# Substitutions in a nanobody against a Corynebacterium YCII-related protein

The target, a YCII-related domain-containing protein: MKYFAVHYQYADESPEIVALRPVHREWLAALGAADQLVGSGPYTDGQGGALIIIRLPETATVSDAEELMDEDPFSREKALEGRSIREWNPVLNVFRSPDEDLN

The starting nanobody: QVQLVESGGGSVQAGGSLRLSCAASGSSISNFSVGWYRQAPGKQRELVAAISSAGFIIYADFVKGRFTISRDNAKNTVYLQMNSLKPEDTAVYYCKAVDFDDDDFRNPPEYWGQGTQVTVSS

The two are predicted to dock like this:
Amino acid sequence: MKYFAVHYQYADESPEIVALRPVHREWLAALGAADQLVGSGPYTDGQGGALIIIRLPETATVSDAEELMDEDPFSREKALEGRSIREWNPVLNVFRSPDEDLN
Amino acid sequence: QVQLVESGGGSVQAGGSLRLSCAASGSSISNFSVGWYRQAPGKQRELVAAISSAGFIIYADFVKGRFTISRDNAKNTVYLQMNSLKPEDTAVYYCKAVDFDDDDFRNPPEYWGQGTQVTVSS
């Protein structure tokens, strides 16, 4: 698997982001059902924005990650002030692996 | 708890079509996001398509518009319509249901079906 760190930029307490968050989370649930979501959440330091970690097939590029994230309701509704995506190596990973059988 | 049973697999010639069903029991499928996966002999399991409880859809790149995932909550079933089948689509197809909760994304419960065989001959 190839991992990507997705940084979203938006104002803390943006009314547009708040209004879209439920539908954004439903879209993230589709990524989760596809084993493409590792974790997601807003930054809590008052500056706004969020981090989303995704995983794609080993042959994937940053361009493939951009194409996937373009379908996020935040992106489609142009609610983000910015977005950056970088390939990321989970050298130490305590998050649960999708390959691990659960009970 | 939800139990999933896949059906609709079989043998077809290249260019043919099949519709797979993922029927749920024990709980309403409307509470789940559902993914279809496939595994050919000697290969790793790979995503085919996924649909959220709200109807957001993801397809693997190899699908290229040939397959359509849909849900019918009244029938408690998720479908995979497969058109223009190729020999490369030969695999066991599995469905997975995932219960995402805003409070517990770290370890959402997952439920798998037993799989249905799809064989596409030249």
């Amino acid at each position: 698997m190839k991992y990507f760190a997705v940084h979203y930029q938006y104002a803390d307490e943006s009314p547009e982001i708040v209004a879209l968050r439920p539908v954004h989370r439903e879209w993230l649930a589709a990524l989760g059902a596809a084993d493409q979501l590792v974790g997601s959440g807003p930054y809590t330091d008052g500056q706004g924005g969020a981090l989303i970690i995704i995983r794609l097939p080993e042959t994937a590029t940053v361009s493939d990650a951009e194409e996937l994230m373009d379908e996020d309701p935040f992106s489609r509704e142009k609610a983000l002030e910015g977005r950056s995506i970088r390939e990321w190596n989970p050298v130490l990973n305590v998050f649960r692996s999708p390959d691990e059988d659960l009970n | 708890q939800v139990q999933l049973v896949e059906s609709g697999g079989g043998s077809v010639q290249a260019g043919g079509s099949l519709r797979l069903s993922c029927a749920a029991s024990g709980s309403s499928i409307s509470n789940f996001s559902v993914g279809w996966y496939r595994q050919a002999p000697g290969k790793q399991r790979e995503l085919v398509a996924a649909i959220s409880s709200a109807g957001f859809i993801i397809y693997a790149d190899f699908v290229k518009g040939r397959f359509t995932i849909s849900r019918d909550n009244a029938k408690n079933t998720v479908y995979l319509q497969m058109n223009s089948l190729k020999p490369e689509d030969t695999a066991v197809y599995y469905c997975k249901a995932v219960d995402f909760d805003d409070d517990d994304f770290r370890n959402p419960p997952e439920y798998w079906g037993q799989g249905t065989q799809v064989t596409v001959s030249s």

The site centers on a target helix running through V23 to A34, rich in small and hydrophobic side chains, and the loop that follows at D35. The nanobody meets it mainly with CDR2, CDR3 and a few framework residues. Numbering is sequential along each chain, not an antibody scheme.

All structures and binding effects here are computed, not measured. Each variant is compared with the working design, the best so far.

## 1. F56->V/F100->L/N107->L

In CDR2, F56 packs against target V23, E26, W27 and P73. In CDR3, F100 covers target A29 and G32, and N107 touches target R96. The variant is predicted to bind much more weakly and has no reliable pose. Losing aromatic surface is a plausible cause, though the substitutions cannot be separated.

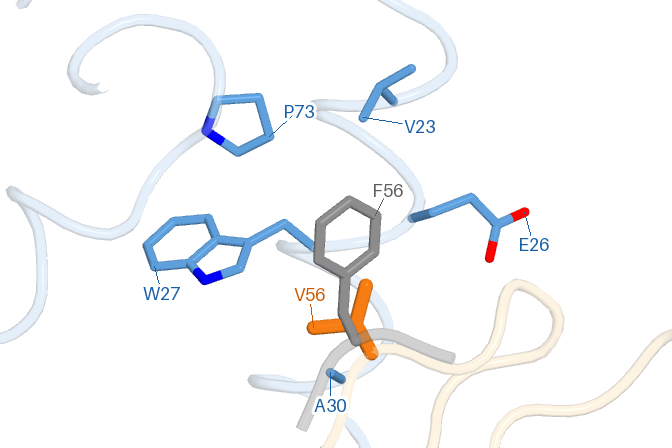
F56->V near target V23, E26, W27 and P73, with the old side chain gray, the new one orange and target residues blue. Here and below, any dashes link polar atoms that lie close in one sampled model; the text goes by what most predictions agree on, which may be fewer bonds.

## 2. S33->L/S53->A

S33 in CDR1 grazes target A29 and A33, while S53 in CDR2 hydrogen-bonds to target E26. Predicted binding is weaker, and the placement is uncertain. Leucine may crowd the helix, and alanine cannot supply the hydroxyl bond.

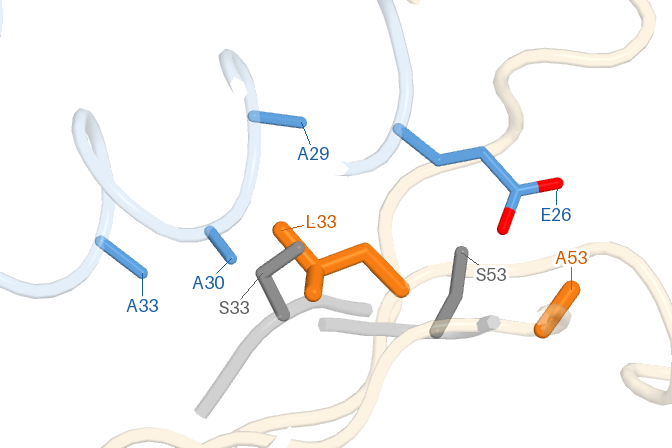
S33->L/S53->A near target E26, A29 and A33.

## 3. F100->V

Here F100, lying over target A29 and G32, changes alone. The result is predicted to bind far more weakly, with no dependable pose. Glycine leaves a flat patch on a helix, which a ring probably covers better than a short, branched side chain.

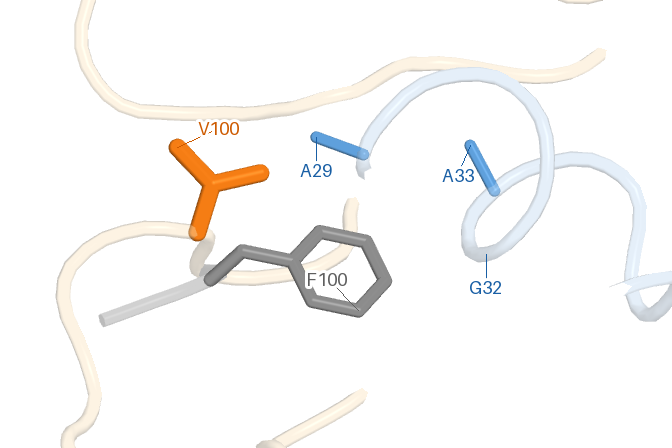
F100->V near target A29 and G32, with the variant overlaid on the earlier pose.

## 4. A50->E

A50 in CDR2 sits against target A33 and A34. With glutamate, the nanobody is predicted to bind much more weakly and finds no clear placement. This snug, nonpolar spot likely has neither room nor a partner for a charge.

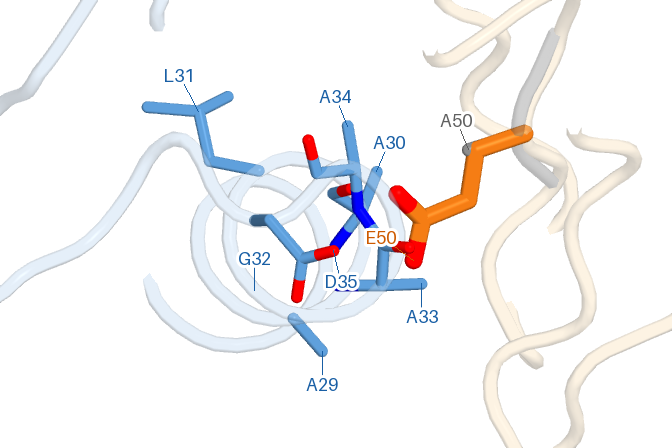
A50->E near target A33, A34 and D35, with the variant overlaid on the earlier pose.

## 5. S52->D

S52 in CDR2 rests on target A29 and A30. Modelled binding weakens sharply, leaving the pose unresolved. Aspartate would press a charge against methyl groups, and target E26 may repel it.

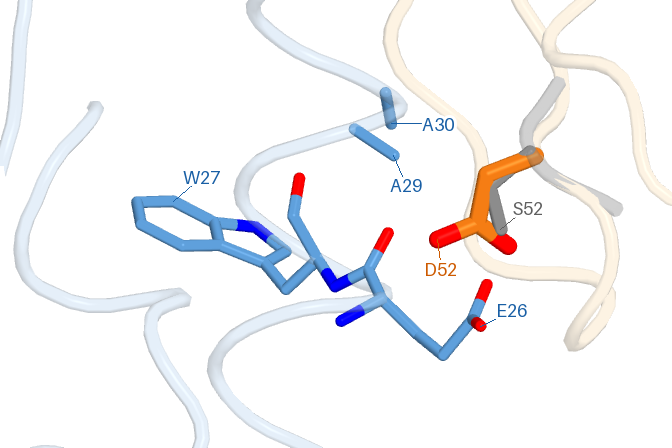
S52->D near target E26, A29 and A30, with the variant overlaid on the earlier pose.

## 6. I58->F

I58 in CDR2 fits against target A30, L31 and A34. The variant is predicted to bind far more weakly, without a trustworthy pose. Both residues are hydrophobic, so the likely problem is the ring's size and shape.

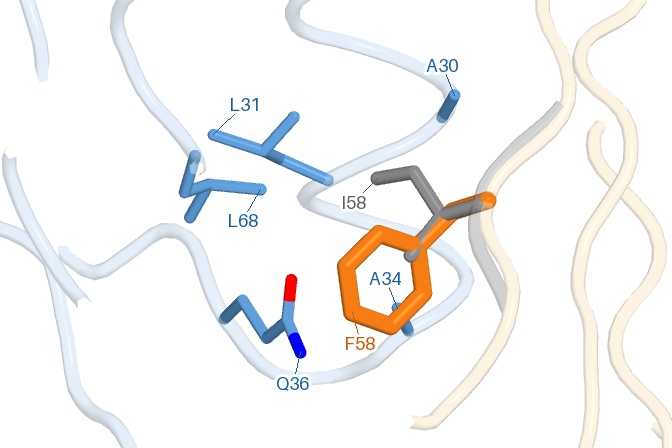
I58->F near target A30, L31 and A34, with the variant overlaid on the earlier pose.

## 7. K96->Y

K96 in CDR3 forms a salt bridge with target D35. Predicted binding is about the same, so the working design stays.

Y96 and nanobody V98 now pack on target A33, and nanobody S33 bonds to the backbone of target A29. These gains may offset the loss of the salt bridge and of packing by S52 on target A29 and N107 on target R96.

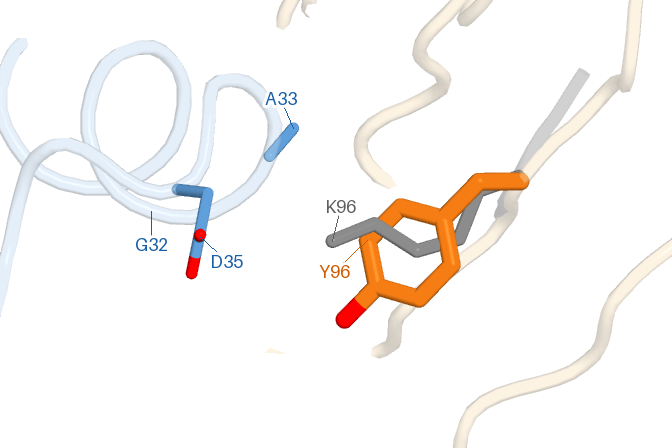
K96->Y near target G32, A33 and D35.

## 8. F105->W

F105 in CDR3 only brushes target L37. The tryptophan variant is predicted to bind much more tightly and becomes the working design.

W105 packs on target L28, A29 and L37. Its larger ring system probably fills a hydrophobic patch that phenylalanine hardly reaches, outweighing lost packing by nanobody Y37 on target D35 and N107 on target R96.

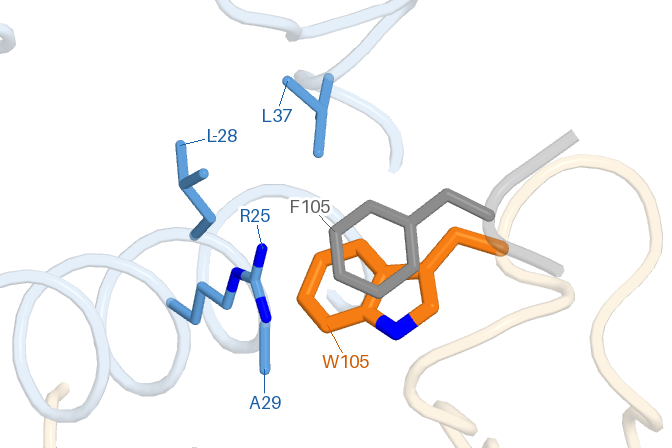
F105->W near target L28, A29 and L37.

## 9. A54->L

A54 in CDR2 touches target E26. Leucine here is predicted to bind more weakly. It still meets only E26, so the extra hydrophobic bulk seems to find nothing useful to cover.

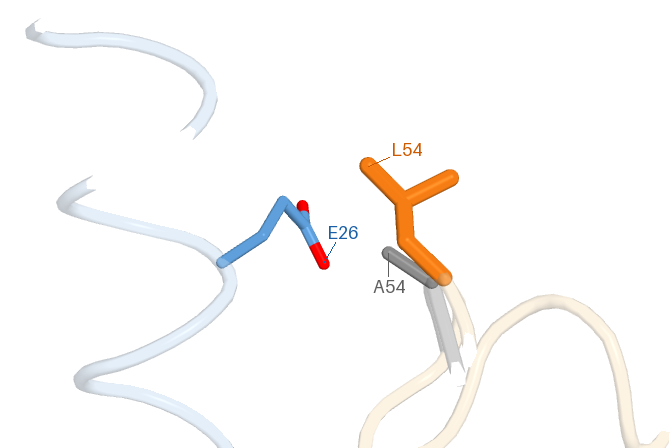
A54->L beside target E26.

## 10. A54->R

The same alanine, beside target E26, now takes a positive charge. This variant is also predicted to bind more weakly.

R54 packs on E26 and adds a hydrogen bond involving the backbone, but no salt bridge, while nanobody Y37 regains its packing on target D35. These contacts do not explain the decline, though both results at 54 suggest a preference for a small residue.

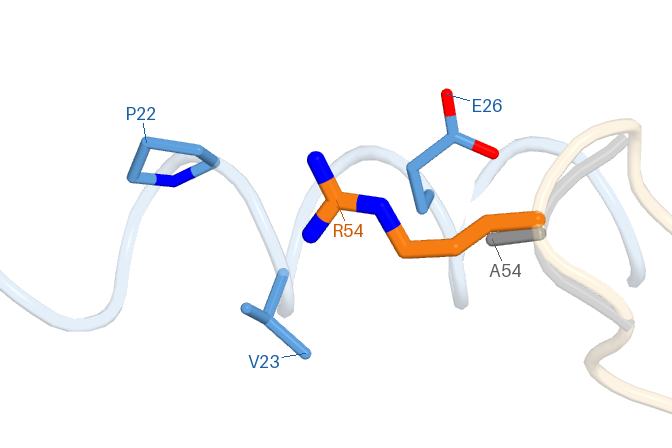
A54->R near target P22, V23 and E26.

## 11. F100->Y/P108->L

F100 covers target A29 and G32, while P108, also in CDR3, has no stable target contact. The pair is predicted to bind more tightly, and both substitutions join the working design.

Y100 keeps the ring's packing and adds hydrogen bonds to the backbone of target G32 and A33. Its hydroxyl plausibly suits the exposed backbone where the helix ends. L108 stays off the target but could alter the loop, so neither substitution earns sole credit.

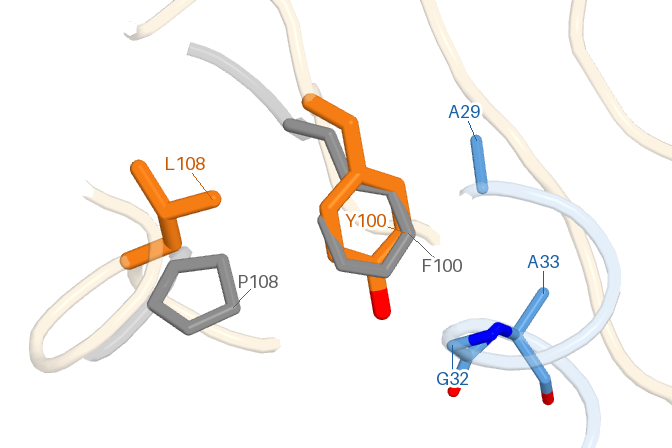
F100->Y/P108->L with target A29, G32 and A33.

## 12. S33->T/G35->A/F56->I

In CDR1, S33 grazes target A29 and A33, and G35 grazes target A33. F56 spans target V23, E26, W27 and P73. Together the substitutions are predicted to weaken binding greatly.

T33 and A35 press more firmly on the helix, while I56 misses target P73. Nanobody Y37 and S52 gain hydrogen bonds, but A50 loses its packing on target A33 and A34, and S52 leaves target A29. Added bulk may shift the helix out of place, or the missing ring may be responsible.

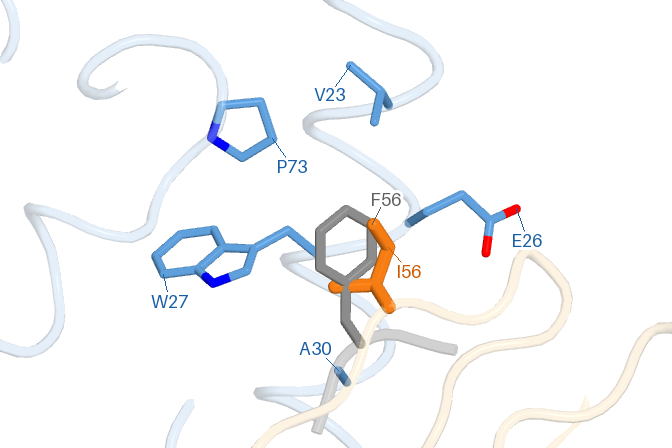
F56->I near target V23, E26, W27 and P73.

## 13. S28->T/W105->F

S28 in CDR1 makes no lasting target contact, whereas W105 covers target L28, A29 and L37. This variant is predicted to bind much more weakly, and its pose is uncertain. The drop fits the reversal of variant 8, although T28 may contribute.

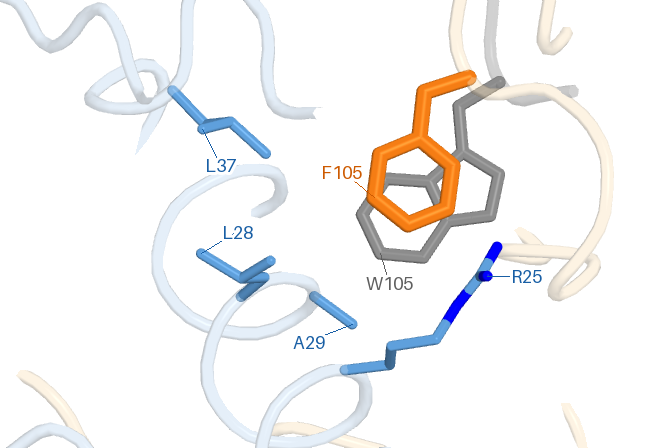
W105->F near target L28, A29 and L37.

## 14. S28->T/W105->G

The noncontacting S28 changes again, and W105 gives up the whole side chain that covers target L28, A29 and L37. Computed binding is far weaker.

Neither new residue holds the target. Nanobody Y100 loses its bond to the backbone of target A33, and target R25 loses a backbone hydrogen bond with nanobody D102 and a salt bridge with D103. Tryptophan may therefore also steady CDR3, though T28 again complicates the reading.

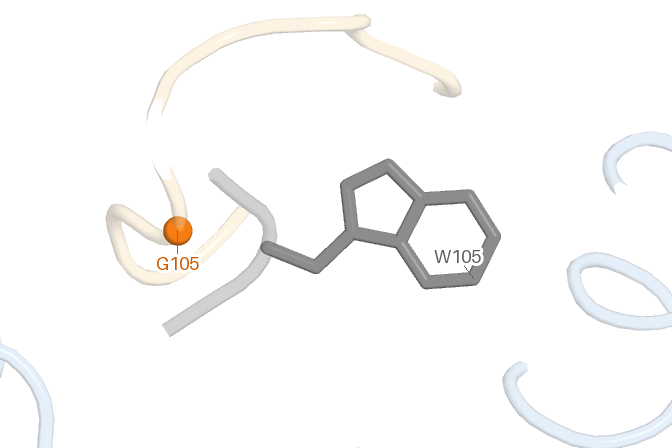
W105->G, with the old binder overlaid on the new pose and no target residue near enough to draw.

## 15. S33->D

S33, lightly touching target A29 and A33, now changes alone. Aspartate is predicted to bind much more weakly and yields no convincing pose. Burying a charge against alanines is probably costly, and every variant with a larger residue here has fared poorly.

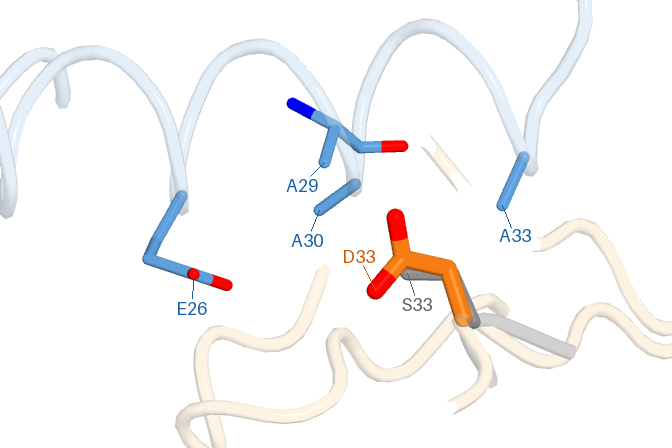
S33->D near target E26, A29 and A33.

## 16. P109->K

P109 in CDR3 has no persistent target contact. The lysine variant is predicted to bind more weakly. K109 also stays off the target, yet nanobody D102 and D103 lose their bonds to target R25. Proline's rigidity may help shape the loop.

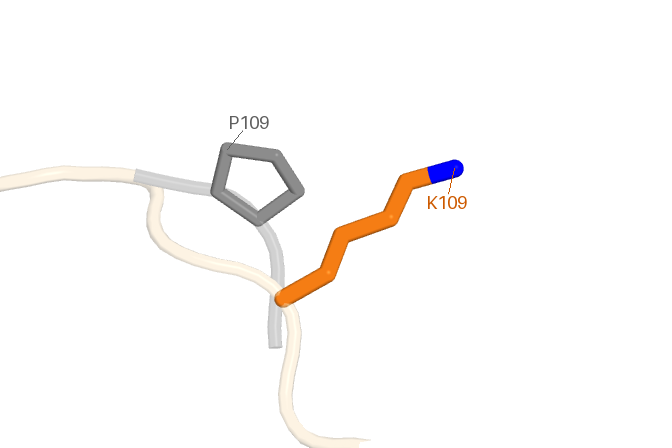
P109->K, with no target residue near enough to draw.

## 17. S53->A/I57->T/R106->Y

In the working design, S53 and I57 of CDR2 make no steady target contact, and R106 in CDR3 skims target E100. The variant is predicted to bind more tightly, and all these substitutions are kept.

A53 lightly touches target E26, T57 makes no stable contact, and Y106 brushes target R96, S97 and E100. Nanobody D103 loses its salt bridge to target R25. These contacts do not explain the gain or identify its source.

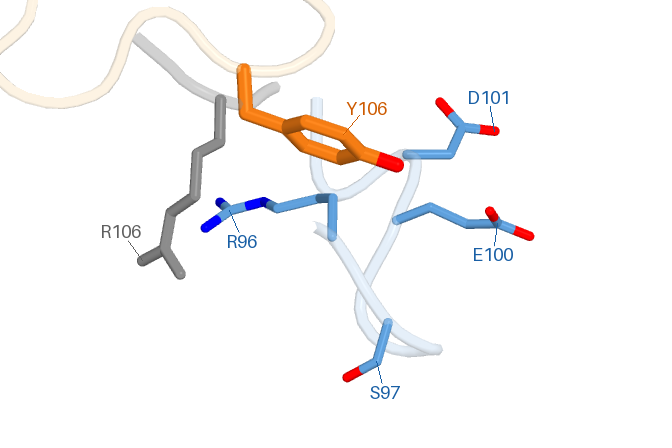
R106->Y near target R96, S97 and E100.

## The final design

The best design overall is variant 17: QVQLVESGGGSVQAGGSLRLSCAASGSSISNFSVGWYRQAPGKQRELVAAISAAGFTIYADFVKGRFTISRDNAKNTVYLQMNSLKPEDTAVYYCKAVDYDDDDWYNLPEYWGQGTQVTVSS

It carries S53->A/I57->T/F100->Y/F105->W/R106->Y/P108->L and is predicted to bind much more tightly than the start, with a confidently modelled interface.

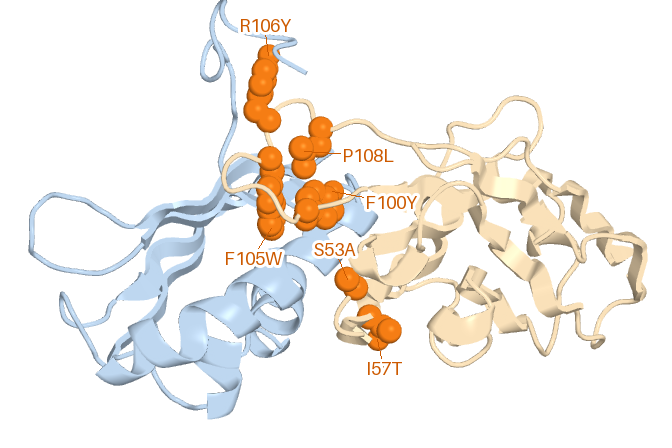
The final complex, with the target pale blue, the nanobody pale orange and side chains that differ from the start as orange spheres.

## What this target wants

The predictions favor aromatic side chains along the target helix: W105 on target L28, A29 and L37, Y100 over target A29 and G32, and F56 against target V23, W27 and P73. Tryptophan at 105 is the clearest single gain.

Between these rings, they favor small, uncharged residues at nanobody positions 33, 50, 52 and 54, with isoleucine at 58. Framework L47 packs on target A34. Hydrogen bonds from nanobody Y37 and Y100 to the target backbone, and from D102 to target R25, complete the interface, while the K96 salt bridge appears replaceable.

The predictions argue against acidic or bulky residues facing the target's alanines, against shrinking the aromatic anchors, and against assuming that a noncontacting residue such as P109 is free to change.